Target, the double-stranded RNA-binding domain of Staphylococcus epidermidis ribonuclease 3: DFKTQFQEYVHSQNKGDVTYQLIKEEGPAHHRLFTSEVILENKAVAEGKGKTKKESEQKAAEQAYKLMKN

Starting design, an 87-residue minibinder: LRALRRIRAIINRVAGQRLSMRTLRQRVLDIVDGLEGVLPEFAEFYRDQRTEAREADTLQDLREALSNLQDFANEEVAAQEAALRNQ

Structure prediction before any mutation:
Amino acid sequence: DFKTQFQEYVHSQNKGDVTYQLIKEEGPAHHRLFTSEVILENKAVAEGKGKTKKESEQKAAEQAYKLMKN
Amino acid sequence: LRALRRIRAIINRVAGQRLSMRTLRQRVLDIVDGLEGVLPEFAEFYRDQRTEAREADTLQDLREALSNLQDFANEEVAAQEAALRNQ
């Protein structure tokens, strides 16, 4: 669960709270694509896409984690 | 069309109810089963919705799943109504 992993990482680094924002929702209900941004220190640090809002947030957290860990 | 409208009415009623997580999950799964019985051509969507309902961690997750089913039912009712007007 990348949302949990990223939040734990951010807390371990004393970088405040992680939040998410849905920025786009595309397509018909049976084929919908969600795009979310992950927000850290009031800045969007990554985004992710998924078939549900939760999946898009997981993908955003995964991308943020990869970028920050490197 | 009539059965699809009935399921939409059920979705709307469930959306307005305050339900426990366990009850809401079961209602979402039942709604998906009903929709599949009336509109079987969207199998991938129903599989995904069942997965979302079964794996939901919060009431908000279930409410979002229900909202997507509501949108789906509205879209498909509108499509069938439009098709009937063009006959």

The site had two parts. A target loop presented Ala29, His30 and Arg32, with the binder's Phe42, Phe45 and Phe72 gathered around the histidine. Nearby, the target's Lys51, Thr52, Lys53 and Lys54 formed a basic patch facing acidic side chains from binder helices 3 and 4 and the loop between them. Every structure and outcome here was computed, not measured.

## Candidate 1: D57G and F72M

Combining D57G, in the loop before helix 4, with F72M, within that helix, ranked worse than the start. Asp57 had formed a salt bridge with target Lys54, and Phe72 had rested against target His30. The variant could not be placed reliably, and either swap could have been responsible.

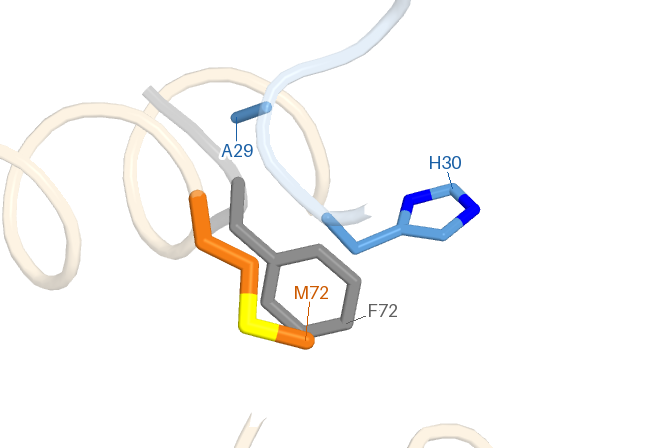
F72M beside target Ala29 and His30, with the old side chain gray, the new one orange and target residues blue. These views use one predicted model apiece and draw its polar contacts as dashes; the text follows the consensus of the predictions, so the two can differ.

## Candidate 2: F42W and Q60S

The loop swap F42W, together with Q60S in helix 4, gave a predicted loss. Phe42 had lain against target His30, while Gln60 only grazed target Lys53. Tryptophan may be too bulky here, but the binding mode was uncertain and neither swap was tried alone.

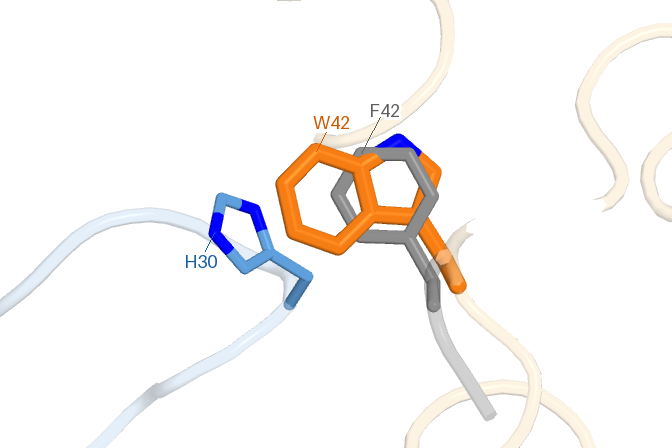
F42W next to target His30.

## Candidate 3: F42T and D71E

With F42T and, in helix 4, D71E, the design ranked far worse. Threonine removed a ring from beside target His30, and glutamate lengthened an acid that had paired with target Arg32 close to target Glu25. Either could disturb the grip on this loop, though no dependable structure emerged to show how.

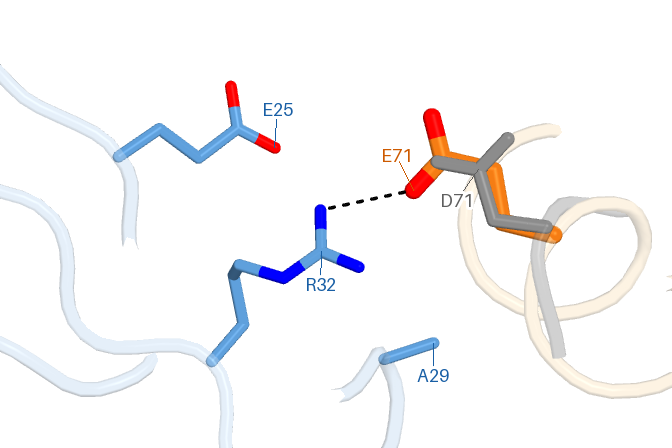
D71E with target Glu25, Ala29 and Arg32.

## Candidate 4: F72M and E75K

A large predicted loss followed F72M and E75K, both in helix 4. Glu75 had hydrogen-bonded to the backbone of target Ala29 and paired with target Arg32. Lysine would be expected to repel that arginine, while methionine took away a ring beside target His30. The complex was too uncertain to confirm either effect.

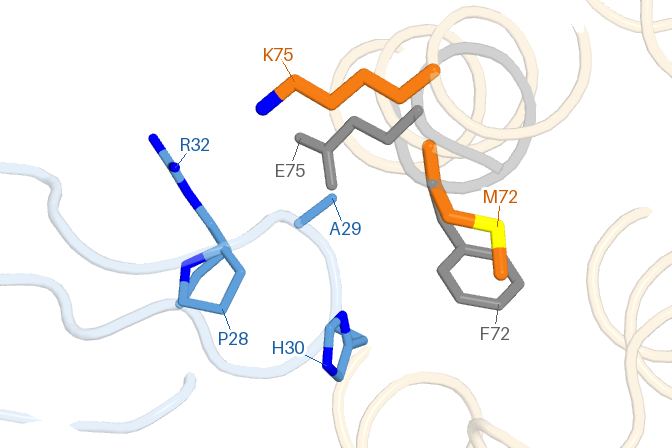
E75K and F72M with target Pro28, Ala29, His30 and Arg32.

## Candidate 5: F45S and Q60F

F45S in helix 3 and Q60F in helix 4 together ranked far worse. Small, polar serine is an unlikely substitute for a ring against target His30, and phenylalanine at 60 offers no charge to target Lys53. With no trustworthy placement, the share of each remained unknown.

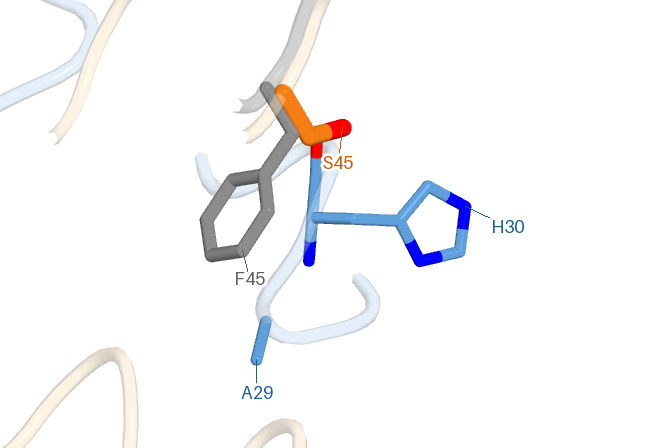
F45S near target Ala29 and His30, with the variant superimposed on the earlier design's pose.

## Candidate 6: D61E

The single helix 4 swap D61E ranked better and replaced the start as the best design so far. Aspartate and glutamate both formed a salt bridge with target Lys54. The longer side chain may have reached it more comfortably in this background, but the contacts did not explain the gain.

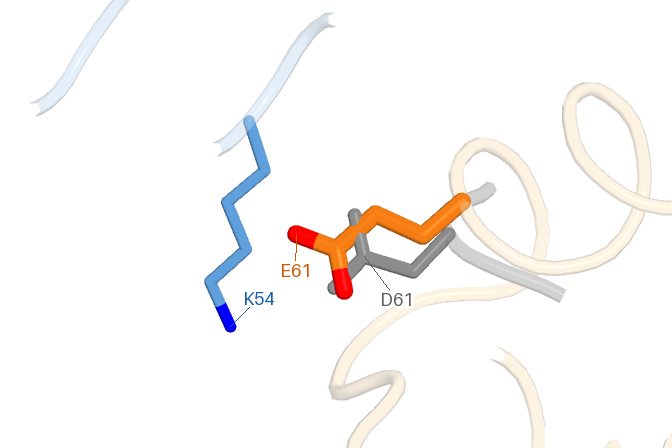
D61E beside target Lys54.

## Candidate 7: E61D and E64D

Shortening two helix 4 acids, through the reversal E61D and the new swap E64D, brought a predicted gain, and both were carried forward. Asp61 still paired with target Lys54. Asp64 only brushed target Lys53, where Glu64 had made a salt bridge, and binder Asp57 now lay near the like-charged target Asp1. None of this explains the improvement, although the design differed from the start only by E64D, which points to that swap.

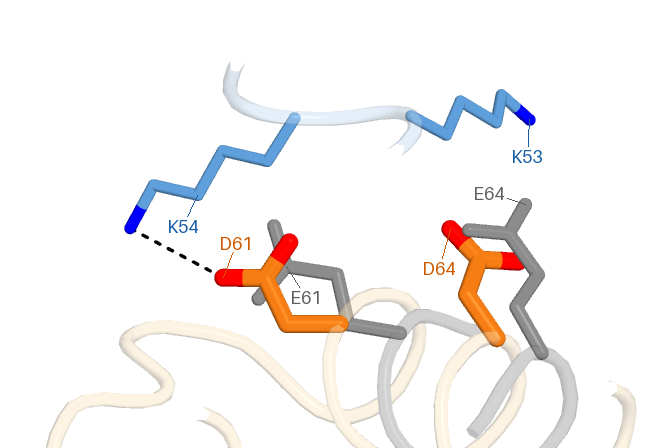
E61D and E64D with target Lys53 and Lys54.

## Candidate 8: F42A and F45L

Swapping two phenylalanines, F42A and F45L, ranked far worse than candidate 7. Both rings had pressed against target His30, and without them the binder found no convincing position. Smaller aliphatic side chains apparently could not replace the aromatic pair.

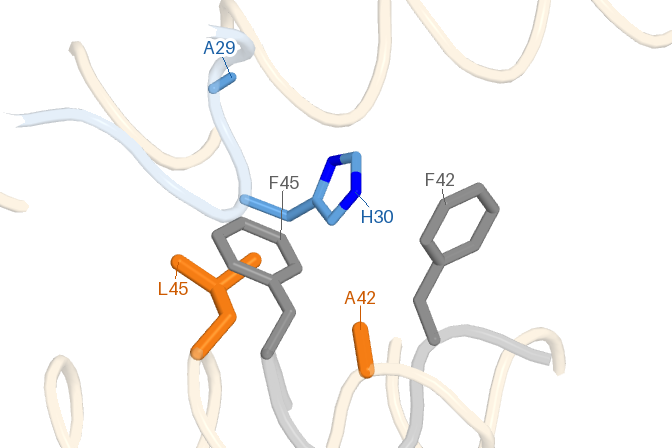
F45L and F42A near target Ala29 and His30.

## Candidate 9: F45T and D61Q

F45T with D61Q produced a large predicted loss. One swap removed a helix 3 ring from target His30, and the other neutralized a helix 4 partner of target Lys54. Both parts of the interface may have suffered, but the modelled complex was unreliable.

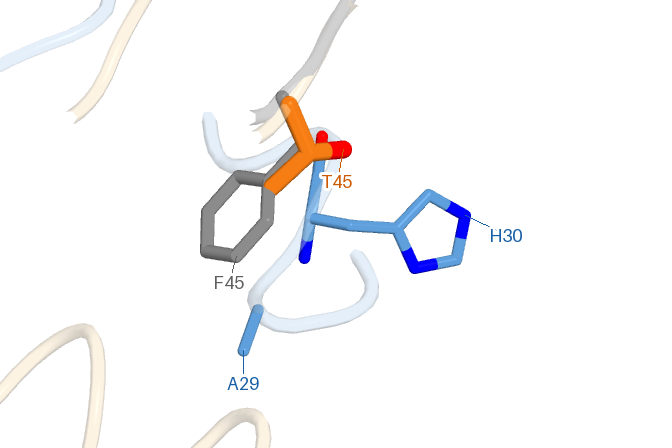
F45T near target Ala29 and His30, with the variant overlaid on the earlier design's pose.

## Candidate 10: Q49K and E52Y

The helix 3 pair Q49K and E52Y ranked better, giving a new best design so far. Glu52 had leaned on target Thr52, and tyrosine kept that contact while also reaching target Lys54. Lys49 lightly touched target Thr52, whereas Gln49 had lacked a consistent partner. Binder Asp57 also no longer sat near target Asp1. Broader packing or reduced repulsion could have helped, but neither swap was isolated.

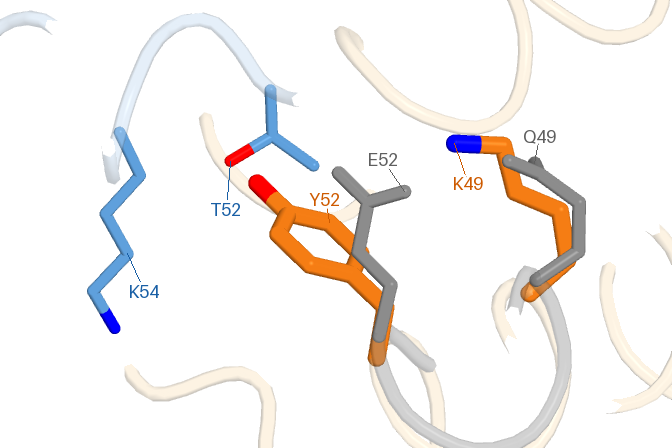
E52Y and Q49K with target Thr52 and Lys54.

## Candidate 11: D64S

On its own, D64S in helix 4 ranked far worse than candidate 10. In that design's model, Asp64 did form a salt bridge with target Lys53. Serine still touched the lysine but could not pair with its charge, which probably explains the loss. A new contact between binder Phe72 and target Ala29 did not compensate.

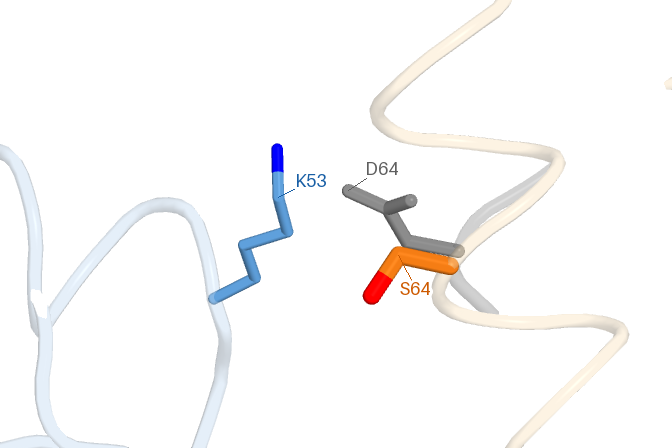
D64S beside target Lys53.

## Candidate 12: Y52E and Q60E

A predicted gain came from the reversal Y52E together with Q60E in helix 4, making this the best design so far. Where Gln60 had hardly reached target Lys53, Glu60 formed a salt bridge, despite lying near target Glu57. Glu52 kept the contact with target Thr52 but gave up Lys54, and binder Asp57 again approached target Asp1. The new bridge plausibly outweighed these costs, though Q60E was not tried alone.

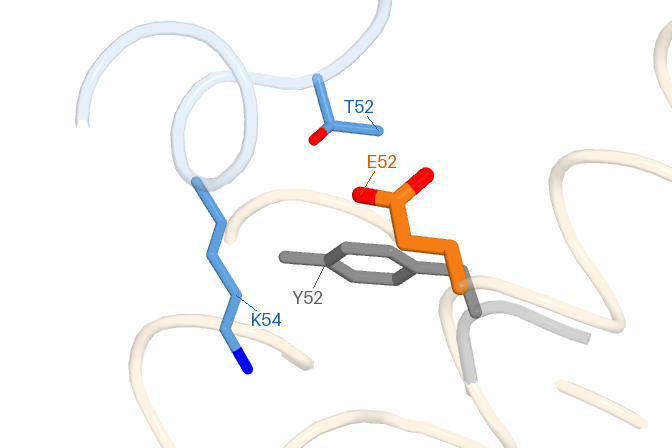
Y52E with target Thr52 and Lys54.

## Candidate 13: D71F

Making D71F in helix 4 caused a large predicted loss. Phenylalanine settled against target Ala29 and Arg32 and removed the like charge near target Glu25, while binder Phe72 also reached Ala29. However, Arg32 lost its salt bridges to both binder Asp71 and Glu75. Charge pairing at this arginine seemed to matter more than added packing.

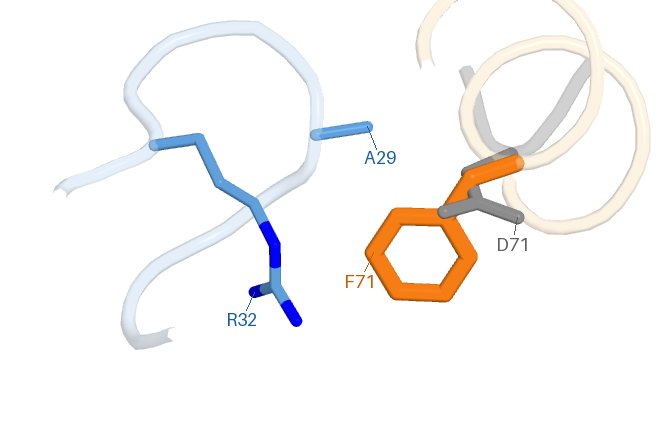
D71F against target Ala29 and Arg32.

## Candidate 14: E60Q and D61E

The adjacent helix 4 swaps E60Q and D61E ranked worse than candidate 12. Gln60 gave up the bridge to target Lys53, and binder Asp64 lost its packing against that lysine, although binder Asp57 no longer neighboured target Asp1. Glu61 preserved the contacts with target Lys54. Since D61E had helped earlier, the missing charge at 60 is the likelier cause, allowing for the different background.

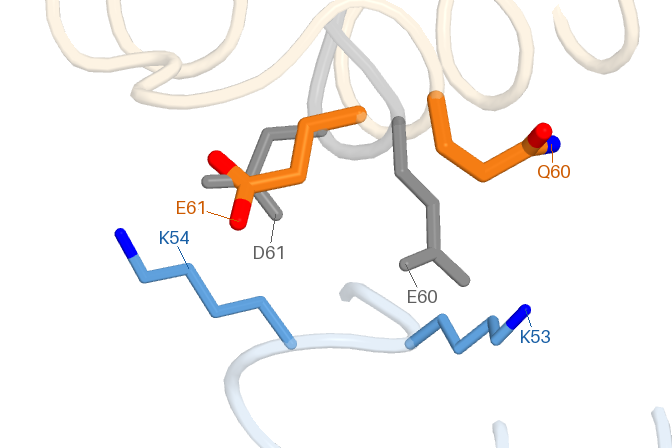
D61E and E60Q with target Lys53 and Lys54.

## Candidate 15: E52R and E55L

The design carrying E52R and E55L in helix 3 ranked far worse. Glu52 had contacted target Thr52, and Glu55 had skimmed target Lys54. Removing two acids and adding an arginine probably suited the basic patch poorly, though the variant's position was left unresolved.

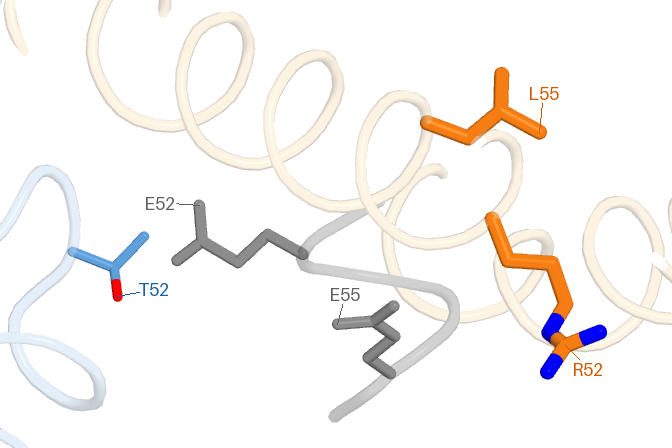
E52R and E55L near target Thr52, with the variant superimposed on the earlier design's pose.

## Candidate 16: D64W and E75Y

Putting aromatics into helix 4 with D64W and E75Y gave a large predicted loss. The original acids had paired with target Lys53 and Arg32, respectively. Lost charge and added bulk are both plausible causes, but there was no credible complex in which to separate them.

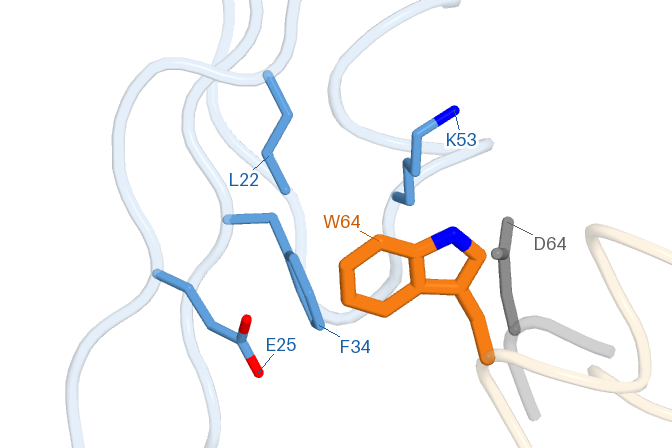
D64W among target Leu22, Glu25, Phe34 and Lys53.

## What the predictions favor

Candidate 12 was the best overall and ranked far better than the start. It carried Q49K, Q60E and E64D, and its interface was predicted with confidence.

Its sequence: LRALRRIRAIINRVAGQRLSMRTLRQRVLDIVDGLEGVLPEFAEFYRDKRTEAREADTLEDLRDALSNLQDFANEEVAAQEAALRNQ

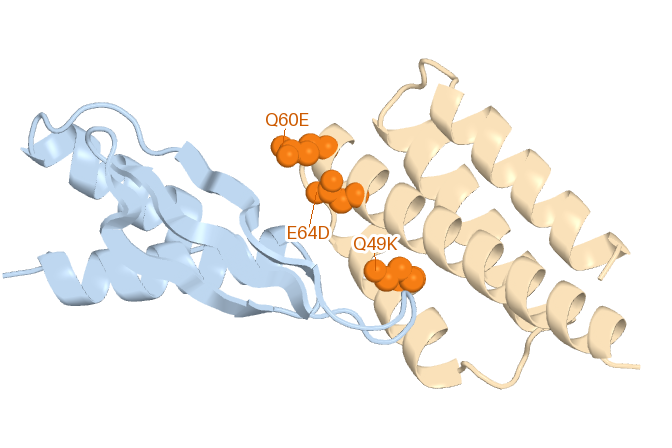
The final complex, with the target pale blue, the binder pale orange and side chains that differ from the start as orange spheres.

The predictions favor a binder that surrounds target His30 with phenylalanines at 42, 45 and 72. Every candidate that altered one ranked worse, although each also carried a second swap. Beside them, binder Asn68 and Glu75 hydrogen-bond to the backbone of target Ala29, and acids at 71 and 75 engage target Arg32.

Across the basic patch, the models prefer carboxylates: binder Asp48 for target Lys51, Glu60 and Asp64 for Lys53, and Asp57 and Asp61 for Lys54. The shorter acid appeared preferable at 64, while either length kept the bridge at 61. Binder position 52 accommodated glutamate or tyrosine against target Thr52.

The rankings argue against shrinking the aromatic cluster or trading salt-bridging acids for neutral, aromatic or basic side chains. Even with a target acid nearby, as at binder positions 60 and 71, the favored designs kept a negative charge paired with the target's lysine or arginine.